An aspartate in an exposed loop marked the site on this target, a MarR family transcriptional regulator from Pseudomonas, and the binder modelled against it was a 122-residue nanobody. All structures and binding effects below were predicted by computation, and none was measured.

Target sequence: MEAFFFGYQAFTAKADEMLERRGLSRVHQRIVFFIGRYPDLSVKELLDRLGVSKQALNMPLRQLTEMGLVQGVASPTDKRKRLLCLTPDGTSLEESLRREQVKLLQKAFAQAGEAAVDGWMAVNRALGDSRQA

Starting nanobody, numbered sequentially along the chain: QVQLQESGGGLVQAGGSLRLSCAAAGRTSGIYFMGWFRQAPGKEREFVGTMNWISGTLYYADSVKGRFIISRDNAKNTVYLQMNSLKPEDTAVYYCAATGLLKKGPEPEEYWGQGTQVTVSS

Backbone model:
Amino acid sequence: MEAFFFGYQAFTAKADEMLERRGLSRVHQRIVFFIGRYPDLSVKELLDRLGVSKQALNMPLRQLTEMGLVQGVASPTDKRKRLLCLTPDGTSLEESLRREQVKLLQKAFAQAGEAAVDGWMAVNRALGDSRQA
Amino acid sequence: QVQLQESGGGLVQAGGSLRLSCAAAGRTSGIYFMGWFRQAPGKEREFVGTMNWISGTLYYADSVKGRFIISRDNAKNTVYLQMNSLKPEDTAVYYCAATGLLKKGPEPEEYWGQGTQVTVSS
Repeated sequence: MEAFFFGYQAFTAKADEMLERRGLSRVHQRIVFFIGRYPDLSVKELLDRLGVSKQALNMPLRQLTEMGLVQGVASPTDKRKRLLCLTPDGTSLEESLRREQVKLLQKAFAQAGEAAVDGWMAVNRALGDSRQA
Repeated sequence: QVQLQESGGGLVQAGGSLRLSCAAAGRTSGIYFMGWFRQAPGKEREFVGTMNWISGTLYYADSVKGRFIISRDNAKNTVYLQMNSLKPEDTAVYYCAATGLLKKGPEPEEYWGQGTQVTVSS
């Protein structure tokens, strides 16, 4: 329990600092991550993946849009449906945040060794599977 | 600013095939969708199909699904429309269209080619 807590704090620390300099928070990072990861994501699909209410999403999503990091486009097959995408600036932000977290993980993996990494992956997969419907 | 140039239109008999090309020039780094619309005489312009330029995901109108195939050449910034099993009702001017994302701004830009005529005779 304690190791998981401090590992999470370490994993998020640099990204939180980078986000704070832009007036952003972890919710904004999660938004740009999912929009970048899943092409043509609708707002409803984003809500489902984030597991948050529409009210909790509305302001952060508007902020990202106003900053030119996210844009909506009309669905090609349903003009009433808006699809979310990262702008070039949004892609650059998501990549820079992810790069810093990858650097931290790579250093930890090198210190812990291959067997520990395999175990860490297995545990995290098990946790992730128990969260999905 | 993005410029689109279509080619490959022409006359073909029903059941035949044609391949359209559309090359993009200019500021192409922000293209998000690139694809095709068509307009028959006296009708509204209608969606044919498009590709998400980032992911490769394809979208087709129901009327062409299974007969038309969209592909691309990334090195040339070119999208293709392979039209198979053509029917007289496919007769139209075919337009290349692209959706561009701005580095800053609320709305994407839309770009259109000048169109190429496709005529399917019975």

The aspartate, target Asp40, initially formed hydrogen bonds with binder Tyr32 (CDR1), Asn52 and Tyr59 (both CDR2). Nearby, the target's Pro76 loop and the strands bearing Val73 and Cys85 offered nonpolar surface, while CDR3 reached target Gln71 and Arg82. Each mutant was compared with the template, the best design up to that point.

With leucine 101 to proline and proline 108 to glycine, both in CDR3, predicted binding came out weaker than for the template. Position 101 kept target Gln71 but lost Cys85, and position 108 left Val73. The pose shifted, trading the salt bridge between binder Glu107 and target Arg82 for new contacts, including a backbone hydrogen bond to target Gly72. Reduced nonpolar contact may explain the loss.

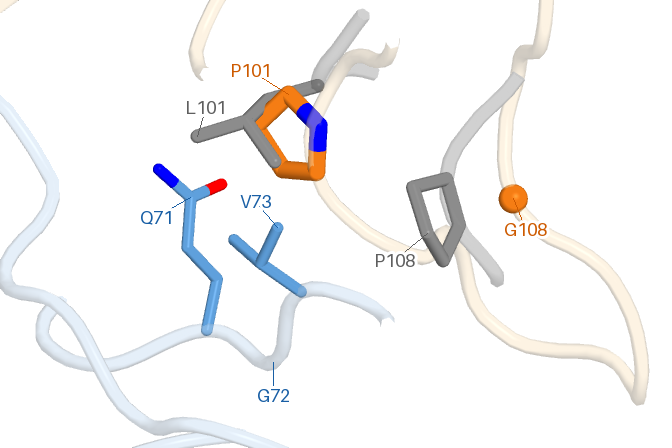
Leucine 101 to proline and proline 108 to glycine near target Gln71, Gly72 and Val73, with old side chains gray, new ones orange and target residues blue. Throughout, dashed lines are the polar contacts of just the one model drawn; the text counts only contacts that most of the models share.

Tyrosine 59 to histidine with leucine 102 to methionine was predicted to be strongly affinity-reducing. Tyr59 had bonded to target Asp40 and rested against Pro76 and Thr77, whereas Leu102 in CDR3 only grazed Gln71 and Thr87. The mutant could not be placed reliably. The shorter histidine may have failed to span those loops, though neither mutation was tested alone.

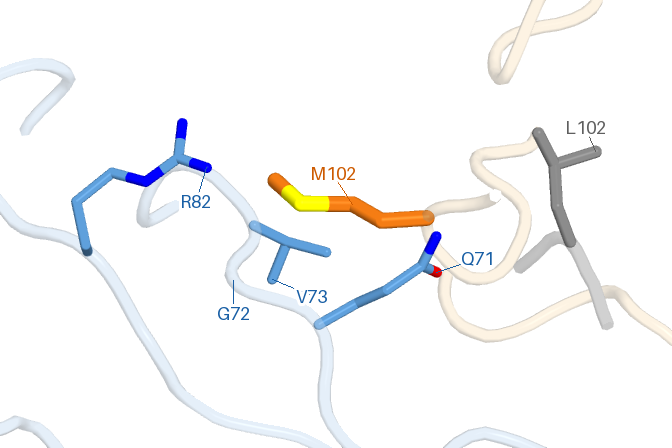
Leucine 102 to methionine near target Gln71, Gly72, Val73 and Arg82.

Modelled binding went down sharply with tyrosine 32 to proline and phenylalanine 33 to tryptophan. These CDR1 rings had together covered target Asp40, Val73, Pro76 and Cys85, and no dependable complex emerged after the change. Proline lacks both ring face and hydroxyl, and tryptophan needs more room, so either could have been responsible.

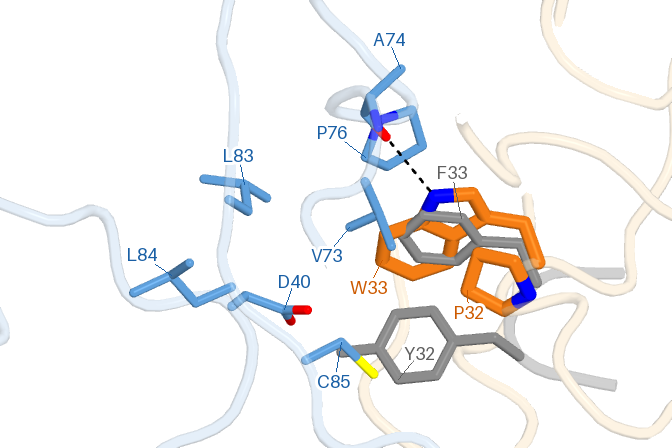
Tyrosine 32 to proline and phenylalanine 33 to tryptophan near target Asp40, Val73, Pro76 and Cys85.

Leucine 101 to arginine yielded a looser predicted binder. Leucine had lain against target Gln71 and Cys85, while the mutant's orientation was uncertain. A long, charged side chain probably suited that patch less well than a compact hydrophobic one.

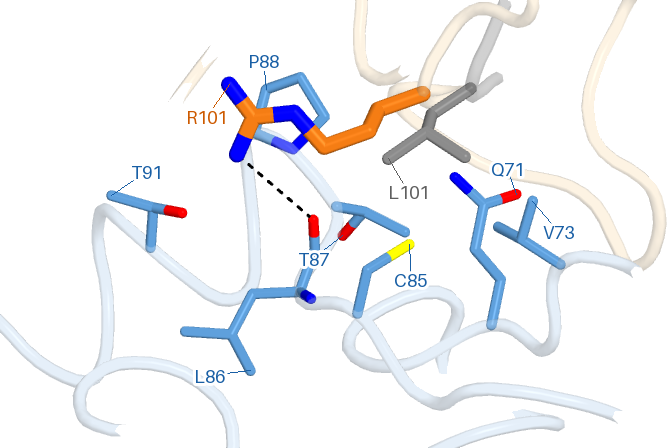
Leucine 101 to arginine near target Gln71, Cys85 and Thr87.

The tyrosine 32 to lysine mutant underperformed the template by a wide margin in computed binding, and had no trustworthy placement. Although lysine could in principle pair with target Asp40, its flexible chain was presumably a poor substitute for a ring lying across Val73 and Cys85.

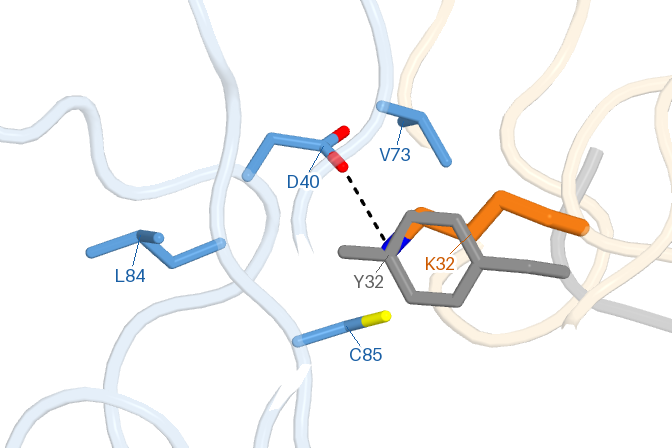
Tyrosine 32 to lysine near target Asp40, Val73 and Cys85.

With phenylalanine 33 to tyrosine and leucine 102 to threonine, the nanobody appeared in the model to bind more tightly. Tyr33 retained the ring contacts with target Asp40, Val73 and Pro76 and added a hydrogen bond to Asp40, a natural partner for a hydroxyl. Position 102 went from marginal contact to a hydrogen bond between its backbone and target Gln71. Either could have contributed, and both mutations entered the template.

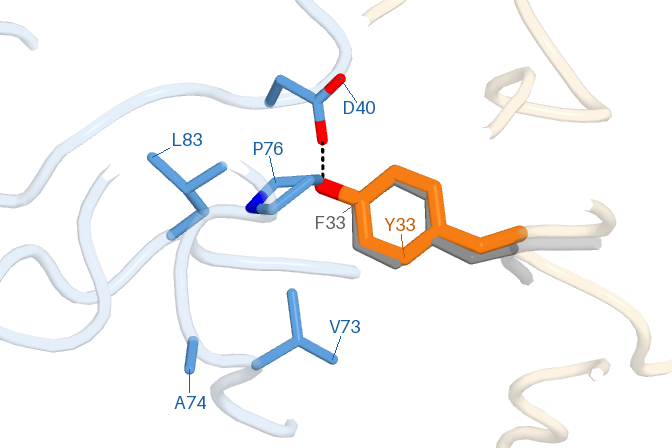
Phenylalanine 33 to tyrosine near target Asp40, Val73 and Pro76.

With tyrosine 33 to phenylalanine and leucine 101 to proline, predicted binding came out much weaker. Position 33 still touched target Val73 and Pro76 but no longer reached Asp40. Leu101 had rested on target Cys85 and Thr87 in this template, whereas proline only brushed Gln71 and Pro88. Binder Lys103 also lost its packing against target Asp89. The missing hydroxyl and missing leucine may both have mattered.

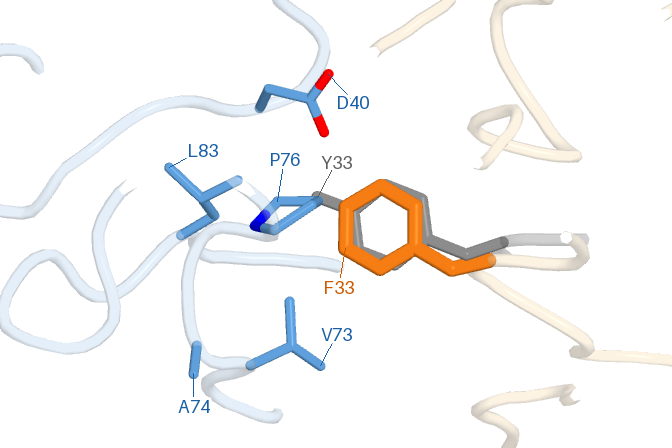
Tyrosine 33 to phenylalanine near target Asp40, Val73 and Pro76.

Tyrosine 32 to proline with tyrosine 59 to asparagine was computed to reduce affinity severely. Both tyrosines had hydrogen-bonded to target Asp40, Tyr32 to its backbone as well. No reliable arrangement was found, plausibly because the small replacements could neither reach the aspartate nor cover the neighbouring surface.

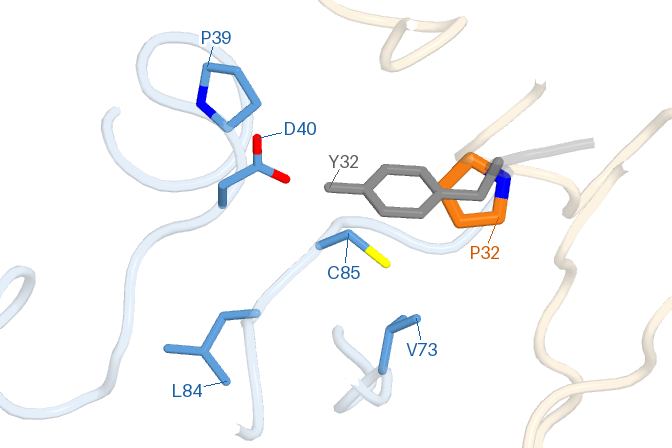
Tyrosine 32 to proline near target Asp40, Val73 and Cys85.

Expected binding fell steeply with tyrosine 33 to lysine and tyrosine 59 to phenylalanine. The pair removed hydroxyls directed at target Asp40, along with the position 33 ring against Val73 and Pro76. The mutant's docking was unresolved, but an added positive charge apparently could not compensate.

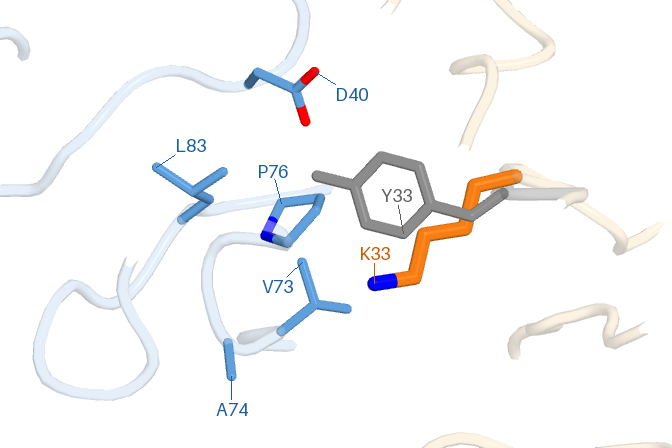
Tyrosine 33 to lysine near target Asp40, Val73 and Pro76.

Asparagine 52 to tyrosine yielded a far looser binder in the prediction. The small amide had hydrogen-bonded to target Asp40, and the mutant gave no credible complex. Tyrosine can also donate a hydrogen bond, but was probably too bulky for this crowded spot.

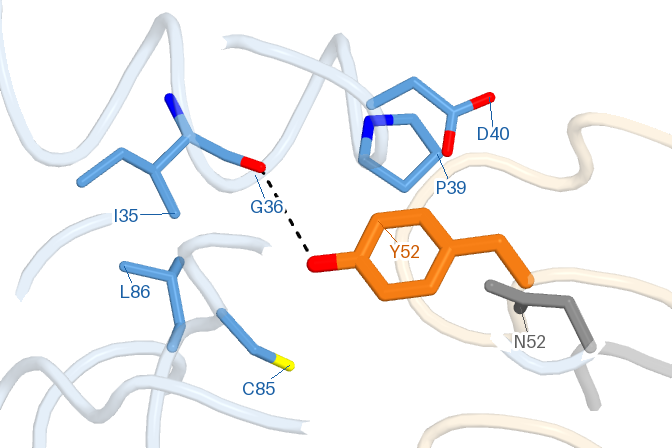
Asparagine 52 to tyrosine near target Pro39, Asp40 and Cys85.

The tyrosine 32 to phenylalanine mutant's modelled binding underperformed the template's. The ring stayed against target Val73 and Cys85, but the hydrogen bonds to Asp40 disappeared, as did the one from the binder's Gly105 backbone to target Gln71. Since only the hydroxyl was removed, this was direct support for its value.

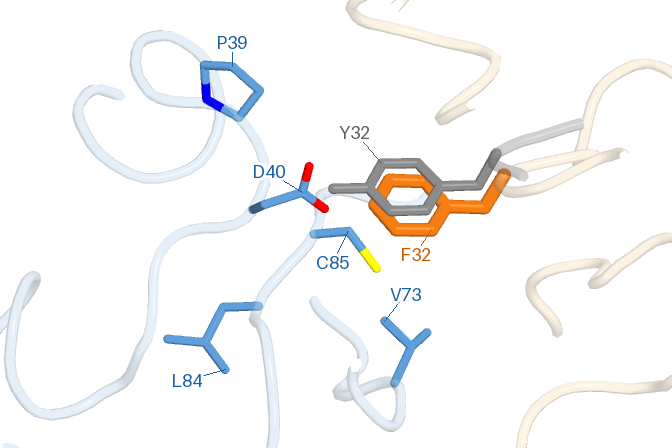
Tyrosine 32 to phenylalanine near target Asp40, Val73 and Cys85.

With tyrosine 59 to arginine and proline 106 to tyrosine, the nanobody was predicted to bind much less tightly, and its position became uncertain. Arginine offered target Asp40 a charge but gave up the aromatic contact with Pro76 and Thr77. Pro106 had scarcely met target Gln71, though it may have shaped CDR3, so the cause remained ambiguous.

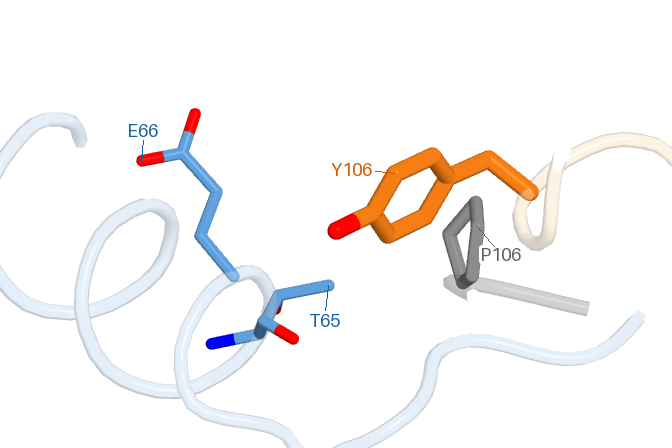
Proline 106 to tyrosine near target Thr65 and Glu66.

With glycine 30 to serine, computed binding came out about equal to the template's. Neither residue made lasting contact with the target from this CDR1 position, and the mutation was not kept.

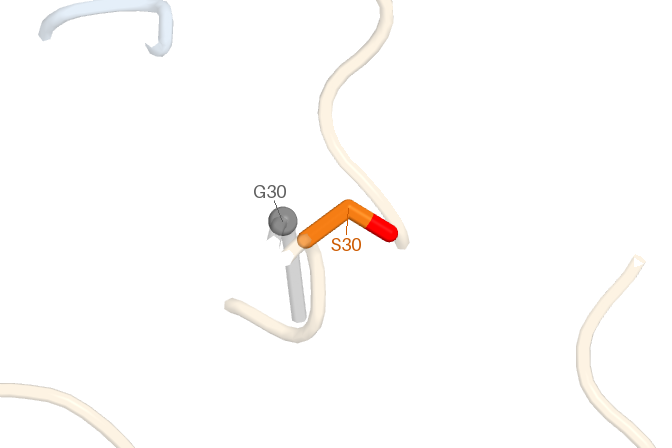
Glycine 30 to serine, with no target residue close enough to draw.

Tyrosine 32 to phenylalanine with proline 108 to glutamate was predicted to lower affinity greatly, and left no convincing binding mode. The phenylalanine alone had cost less on the same template, suggesting that glutamate added to the damage. It replaced a rigid, nonpolar contact against target Val73 with a flexible, charged group.

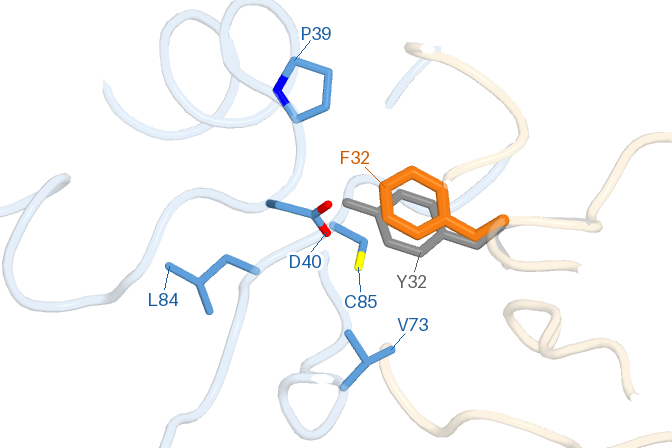
Tyrosine 32 to phenylalanine near target Asp40, Val73 and Cys85.

Predicted binding stayed put with glutamate 110 to glutamine. This CDR3 position had no persistent target partner before or after, so its charge seemed unimportant, and the template was unchanged.

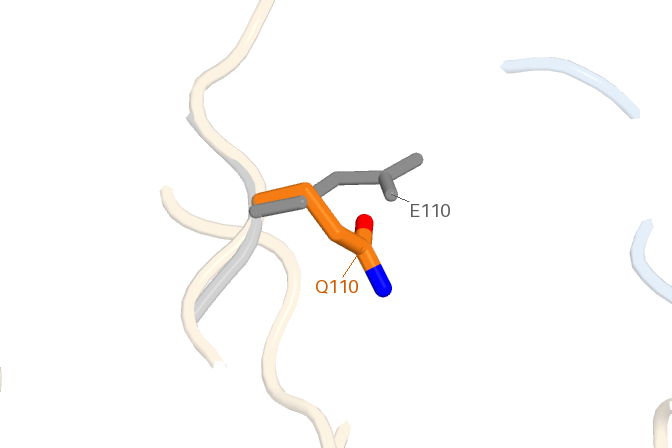
Glutamate 110 to glutamine, with no target residue close enough to draw.

Lysine 103 to glycine yielded a tighter predicted binder and became the template. Lysine had touched target Asp89 and formed a salt bridge with it, while glycine instead bonded through its backbone to target Gln71. Exposed salt bridges often contribute little, and glycine's flexibility may have let CDR3 settle more closely.

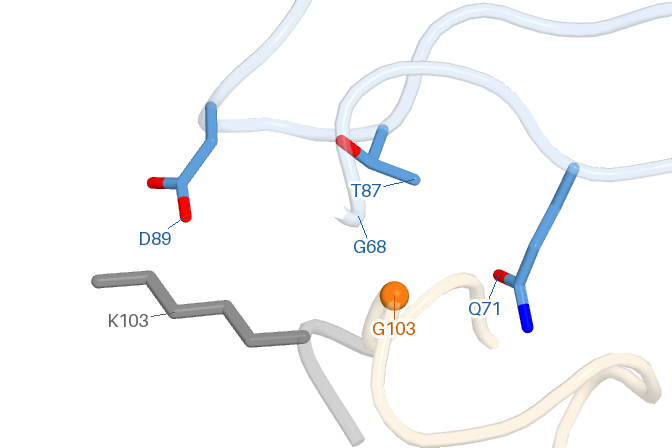
Lysine 103 to glycine near target Gln71, Thr87 and Asp89.

The best design thus carried phenylalanine 33 to tyrosine, leucine 102 to threonine and lysine 103 to glycine. Its predicted binding was far better than the starting nanobody's, with moderate confidence in the modelled interface.

Final sequence: QVQLQESGGGLVQAGGSLRLSCAAAGRTSGIYYMGWFRQAPGKEREFVGTMNWISGTLYYADSVKGRFIISRDNAKNTVYLQMNSLKPEDTAVYYCAATGLTGKGPEPEEYWGQGTQVTVSS

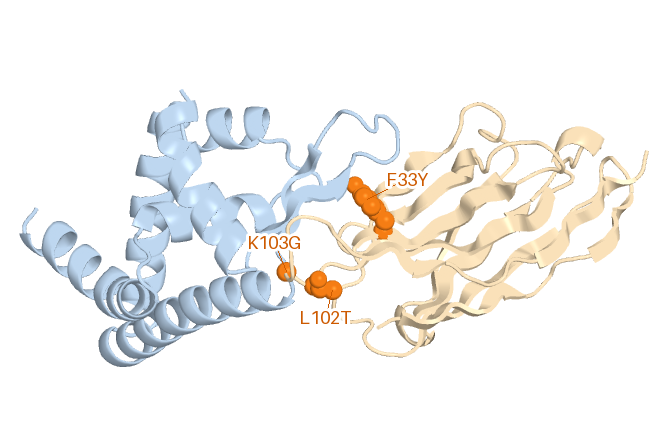
The final complex, with the target pale blue, the binder pale orange and side chains that differ from the start as orange spheres.

For this target, the predictions favored surrounding Asp40 with neutral hydrogen-bond donors: tyrosines at binder positions 32, 33 and 59, whose rings also covered target Val73, Cys85 and Pro76, and a small asparagine at 52. Support was clearest at 32 and 52, which were mutated alone. In CDR3 they favored nonpolar Leu101 against target Cys85, Pro108 against Val73, and a backbone able to bond to Gln71, as with Thr102 and Gly103. Binder Glu107 paired with target Arg82 but was never varied, while positions 30 and 110 tolerated the mild changes tried. The predictions argued against swapping the tyrosines for positive charges or smaller residues, adding bulk at 52, and placing charged or backbone-altering substitutions at 101 and 108.